# Substitutions in a minibinder against a GAF domain-containing protein

The target was a GAF domain-containing protein from Alphaproteobacteria, possibly a single domain of it: MTTLTVDLSVLMRAQTQLNQPYSLFQTVQDICEARFGFRFLTVLKNLPGTGNVMRMHSSEPDYPTGALKPMGLTEWGKVVLDGGQSWLGNSREDVLWAFPDAELILSKGCEACACAPVVWAGRCVGVLSLNAARDSYSSEDMTDINLIAQTLAPALI

The starting design was a minibinder of 92 residues: MSGIKFSEEGRERGDKVFQKYYENNKKLVEEFKKLVEEDPENEGKKEDLKELLENQKDFEEFIEEHKLEKNEKGYFKLSDESLVKFIRKHGF

The site included a target loop bearing Leu47 and Thr50, a strand bearing Arg55, and a loop running from Asp62 to Pro70. It continued across target Leu73 to Phe99, Pro100, Asp101 and the helix carrying Glu103, Leu104 and Ser107. All structures and binding outcomes here were computed, with no affinity measurement behind them.

Each step made one or two substitutions in the reference, meaning the best binder design up to that point, and was compared with it.

## Helix 3 and the C-terminal tail

Step 1 combined p.Asn25Glu and p.His90Tyr. Binder Asn25, in helix 1, had no stable target contact, while His90, in helix 3, hydrogen-bonded to the backbone of target Leu68. Predicted binding was greatly reduced, and the pair was dropped. The variant could not be placed reliably on the target. Loss of the histidine's bond may have contributed, but neither substitution was tested alone.

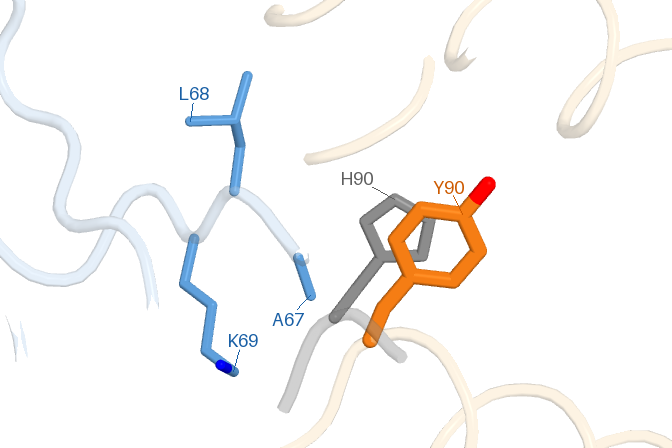
Binder p.His90Tyr is shown with the old side chain in gray, the new one in orange, and target Ala67, Leu68 and Lys69 in blue. Here and below, any dashes link polar atoms that lie close in one sampled model; some don't hold up in repeat predictions, and the text doesn't count them.

Step 2 paired p.Asn24Gln with p.Arg88Lys. In the binder, Asn24 of helix 1 rested against target Leu73, and Arg88 of helix 3 formed a salt bridge with target Asp62. The calculation disfavored the pair, so the reference stood. Both substitutions conserved side-chain chemistry, and with no trustworthy model of the complex the cause remained unclear.

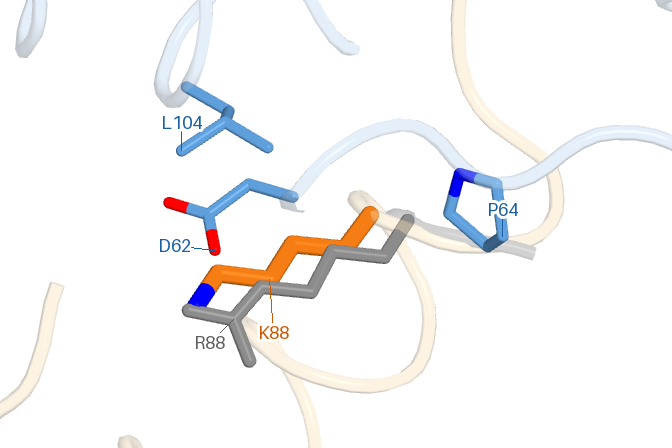
Binder p.Arg88Lys is shown with target Asp62, Pro64 and Leu104.

Step 3 introduced p.Gly91Arg in the binder's tail, where the glycine backbone hydrogen-bonded to target Arg55. The variant was expected to be a much weaker binder and was set aside. Its binding mode was unresolved. Plausibly a long, positive side chain lacked room here or was repelled by target Arg55.

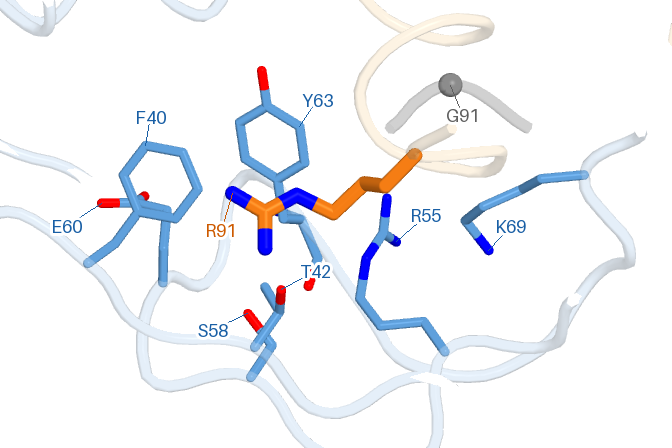
The p.Gly91Arg variant is laid onto the earlier design's pose, among target Phe40, Thr42, Arg55, Ser58, Glu60, Tyr63 and Lys69.

Step 4 made p.Ile87Tyr in helix 3, where the isoleucine lay against target Asp101 and Leu104. Predicted affinity rose sharply, and this variant became the reference. The tyrosine touched the same residues, so new partners did not explain the gain. Its broad ring may have covered them better, with a hydroxyl suited to the polar surroundings of the aspartate.

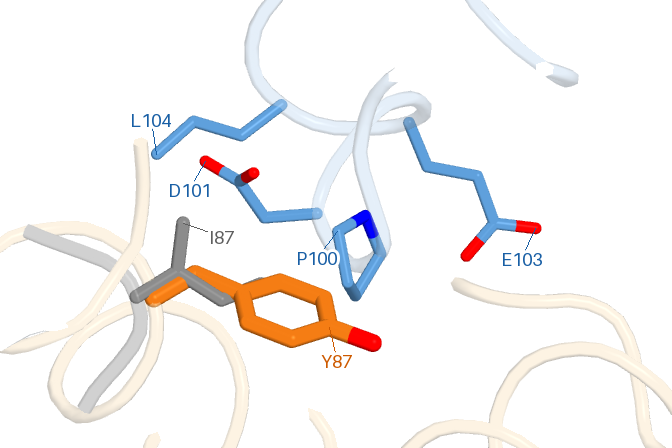
Binder p.Ile87Tyr is shown with target Pro100, Asp101, Glu103 and Leu104.

Step 5, p.Tyr87Arg, replaced that ring over target Asp101 and Leu104. It was predicted to be strongly deleterious, and tyrosine stayed. No dependable bound structure emerged. Although the target offered acidic neighbors, a flexible, positive side chain apparently could not stand in for aromatic packing.

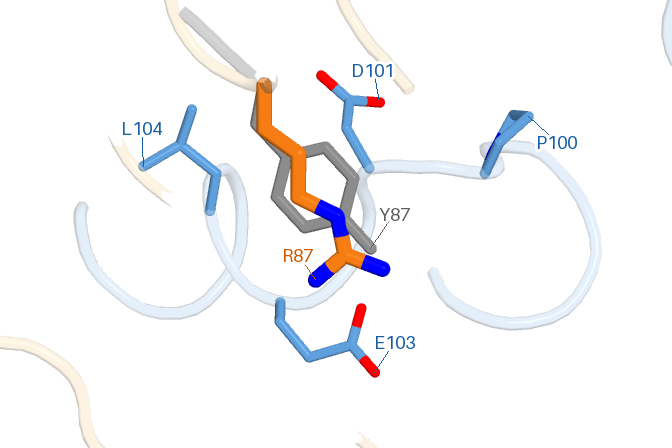
Binder p.Tyr87Arg is shown with target Pro100, Asp101, Glu103 and Leu104.

## Contacts along the target's loops

Step 6 joined p.Ile4Gln with p.Tyr21Val. Binder Ile4, in the N-terminal loop, touched target Leu104 and Ser107, and binder Tyr21, in helix 1, met target Pro70. Predicted affinity fell steeply, and neither was retained. The glutamine hydrogen-bonded to target Ser107 but left Leu104, while the valine still reached Pro70. Reduced nonpolar coverage at either position could have outweighed new contacts from binder Leu28 to target Thr50 and binder Phe92 to target Cys115.

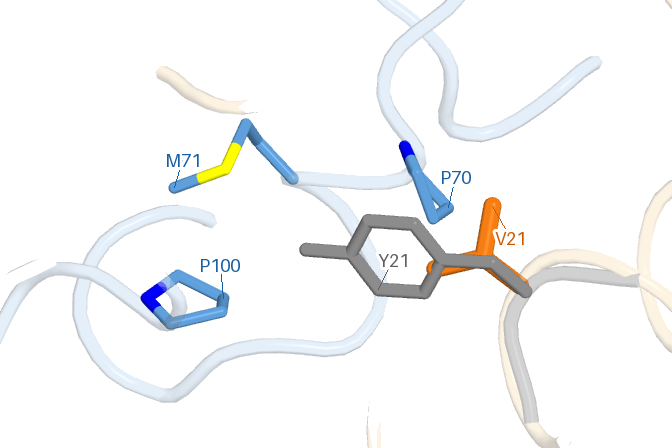
Binder p.Tyr21Val is shown with target Pro70, Met71 and Pro100.

In step 7, p.Asp48Glu lengthened a helix 2 side chain that sat against target Thr50. Predicted binding was reduced, so aspartate remained. The glutamate kept that contact, and binder Leu28 joined it. However, hydrogen bonds were lost from binder Asn55 to the target Leu68 backbone and from the binder Lys89 backbone to target Lys69. The extra length may have shifted the binder along this loop.

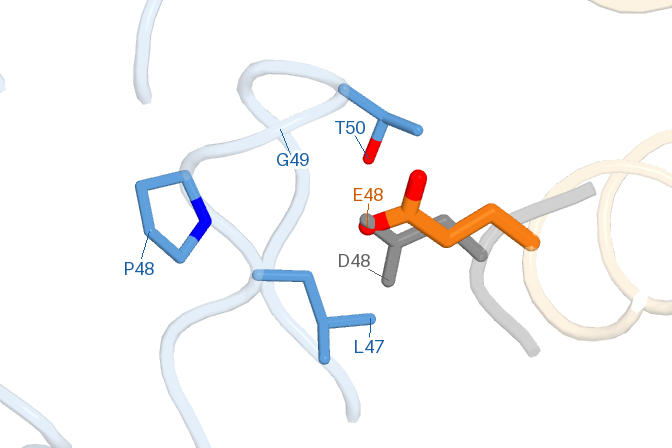
Binder p.Asp48Glu is shown with target Leu47, Pro48, Gly49 and Thr50.

Step 8 combined p.Gly10Lys in helix 1 and p.Asn55Leu in helix 2. The glycine only grazed target Glu103, whereas the asparagine leaned on target Leu68 and hydrogen-bonded to its backbone. The calculation strongly disfavored the pair, which was discarded. The variant's placement was uncertain. A leucine side chain cannot make the asparagine's bond, a possible cause, though the lysine's added bulk might also have mattered.

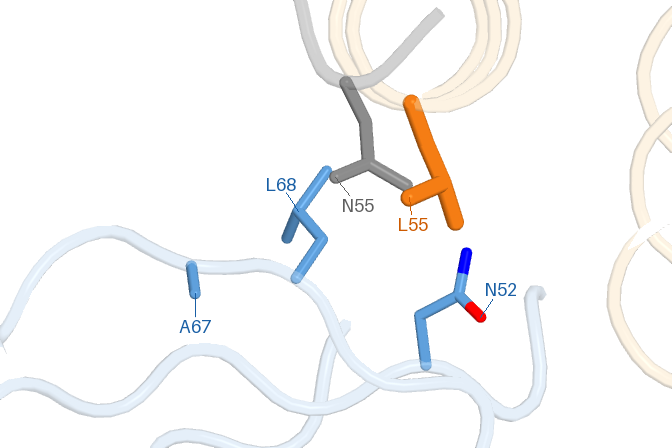
Binder p.Asn55Leu is shown with target Asn52, Ala67 and Leu68.

Step 9 made p.Tyr87Leu and p.His90Tyr in helix 3. The tyrosine being replaced covered target Asp101 and Leu104, and the histidine touched target Ala67 while bonding to the Leu68 backbone. This variant was expected to be a weaker binder and was not kept. Both new residues preserved the packing partners, but position 90 lost its hydrogen bond. The binder also lost its Lys89 bond to target Lys69 and its Phe92 contact with target Met71, while gaining contacts at target Pro70 and Thr50. Either the missing ring at position 87 or the looser hydrogen bonding could have been responsible.

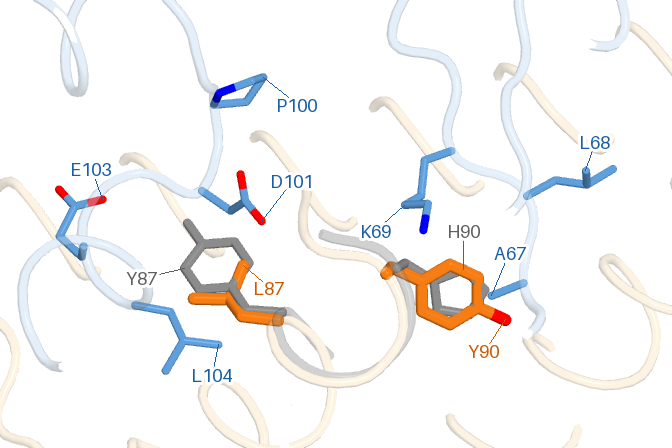
Binder p.Tyr87Leu and p.His90Tyr are shown with target Ala67, Leu68, Lys69, Pro100, Asp101, Glu103 and Leu104.

Step 10 placed p.Asn25Tyr in helix 1, where the reference's asparagine just brushed target Leu68. The substitution was predicted to be deleterious and was left behind. Yet the tyrosine packed against target Asn52, Leu68 and Pro70, and hydrogen-bonded to Asn52 and the Leu68 backbone. These added contacts did not explain the outcome.

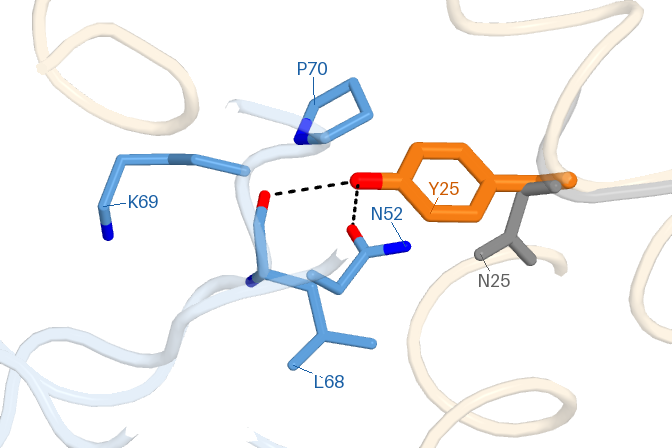
Binder p.Asn25Tyr is shown with target Asn52, Leu68, Lys69 and Pro70.

## The N-terminal loop and helices 2 and 3

Step 11 paired p.Ile4Phe with p.Arg88Ile. Binder Ile4 lay on target Leu104 and Ser107. Binder Arg88 touched target Leu104 and engaged Asp62 through packing, a salt bridge and a bond to its backbone. Predicted binding improved, and both substitutions joined Tyr87 in the reference.

The phenylalanine extended its position's contacts to target Glu103, which also gained hydrogen bonds from binder Ser7. The new isoleucine packed against target Tyr63, and its backbone bonded to target Arg55. Binder Tyr21 reached target Leu73, although binder Tyr87 left target Leu104 and binder Gly91 lost its bond to target Arg55. A better-seated N-terminal loop, nonpolar packing at position 88, or both may have supplied the gain.

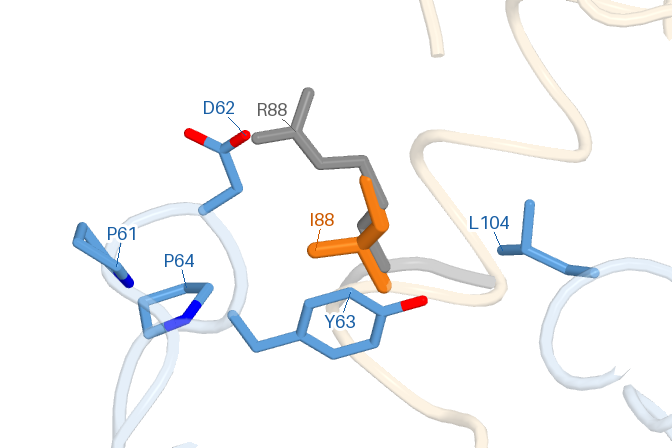
Binder p.Arg88Ile is shown with target Pro61, Asp62, Tyr63, Pro64 and Leu104.

Step 12, p.Ser7Tyr, changed the loop serine whose backbone and side chain bonded to target Glu103. A large fall in predicted affinity followed, and serine was kept. The complex could not be modelled with confidence. Tyrosine carries its hydroxyl much farther from the backbone and probably could not reproduce the serine's compact arrangement.

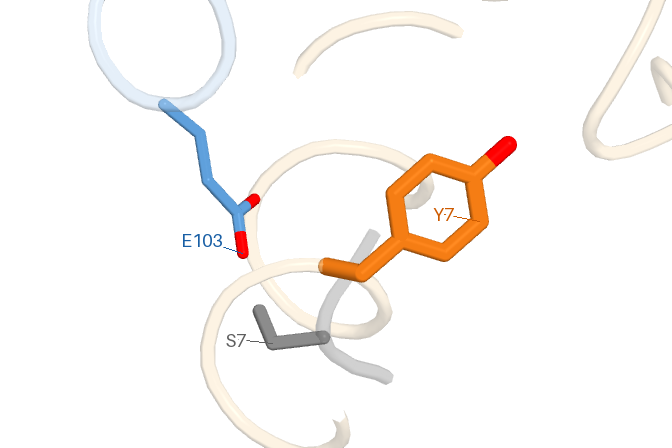
The p.Ser7Tyr variant is laid onto the earlier design's pose beside target Glu103.

Step 13 introduced p.Gly44Glu at a helix 2 position with no persistent target contact. Predicted binding was essentially unchanged, and the reference stood. The glutamate likewise found no lasting partner, which probably explained the tolerance, although binder Tyr87 regained target Leu104.

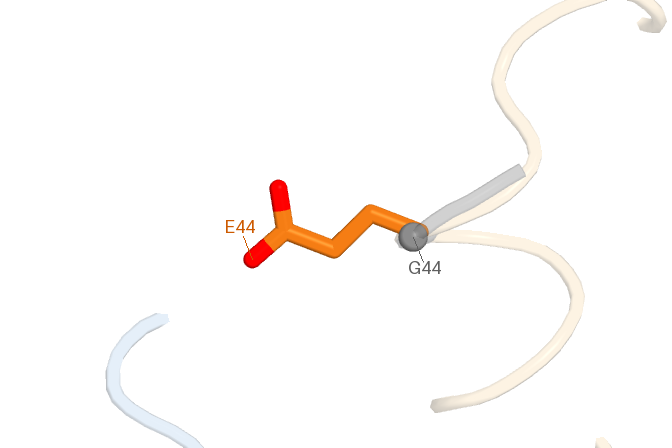
Binder p.Gly44Glu is shown with no target residue near enough to draw.

Step 14 made p.Phe4Asn and p.Phe6Trp in the N-terminal loop. Binder Phe4 spanned target Glu103, Leu104 and Ser107, and binder Phe6 touched Glu103. The pair was disfavored by the calculation and dropped. The tryptophan still met target Glu103, but the asparagine held no stable contact. Binder Ser7 lost its hydrogen bonds and Tyr21 left target Leu73, while binder Tyr87, Gly91 and Phe92 gained contacts. Removing the ring at position 4 may have loosened the loop, though an effect of the tryptophan could not be excluded.

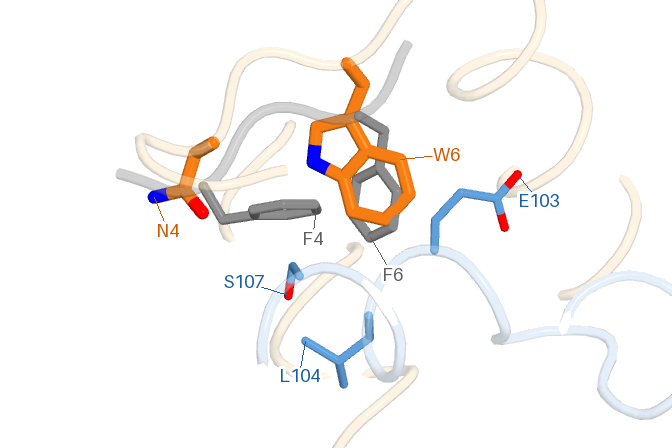
Binder p.Phe4Asn and p.Phe6Trp are shown with target Glu103, Leu104 and Ser107.

Step 15 combined p.Asn55Ser and p.Ile88Asp. Binder Asn55 touched target Leu68 and bonded to its backbone, while binder Ile88 met target Tyr63 and bonded through its own backbone to target Arg55. Predicted affinity fell, and neither was carried forward. The serine retained the packing without the hydrogen bond, and the aspartate made only glancing contacts. In the binder's tail, Phe92 exchanged target Leu44 and Ser129 for Cys115, and the Gly91 backbone bonded to target Lys69. Serine may have been too short, or aspartate poorly suited to a spot near target Tyr63 and the acidic Asp62.

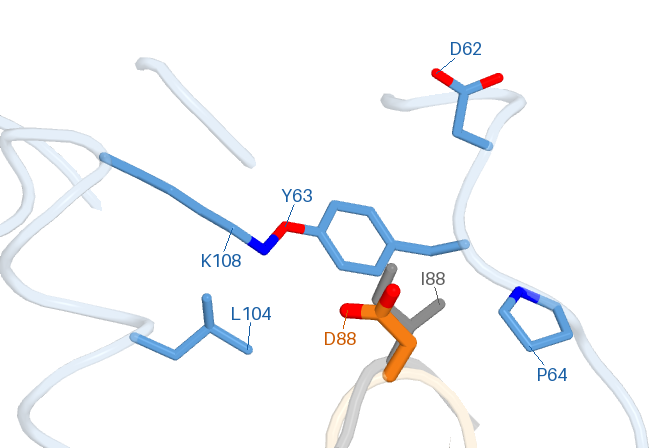
Binder p.Ile88Asp is shown with target Asp62, Tyr63, Pro64, Leu104 and Lys108.

## The whole interface

The best design overall came from step 11 and carried p.Ile4Phe, p.Ile87Tyr and p.Arg88Ile. It was expected to be a much stronger binder than the start, and its interface was modelled with confidence.

Its sequence was: MSGFKFSEEGRERGDKVFQKYYENNKKLVEEFKKLVEEDPENEGKKEDLKELLENQKDFEEFIEEHKLEKNEKGYFKLSDESLVKFYIKHGF

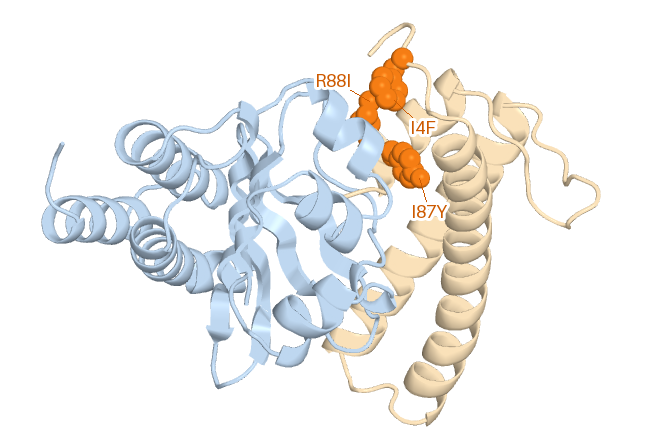
The final complex is shown with the target in pale blue, the binder in pale orange, and the side chains that differ from the start as orange spheres.

The predictions most clearly favored tyrosine at binder position 87, against target Asp101, over isoleucine or arginine. They also favored, as a pair, an aromatic Phe4 on the target's Glu103 to Ser107 helix and a nonpolar Ile88 beside target Tyr63. Binder Phe92 sat among target Leu44, Met71, Trp76, Phe99 and Ile105 and looked like a hydrophobic anchor, although it was never varied.

Around this packing, the calculation preferred keeping a small binder Ser7 bonded to target Glu103 and binder Gly91 in the tail. It also favored designs with binder Asn55 and His90 bonded to the target Leu68 backbone, though these were changed only alongside other residues. The single substitutions it argued against were arginine at binder position 87 or 91, tyrosine at 7 or 25, and glutamate at 48. Neither extra contacts nor a complementary charge was enough in itself to improve predicted binding.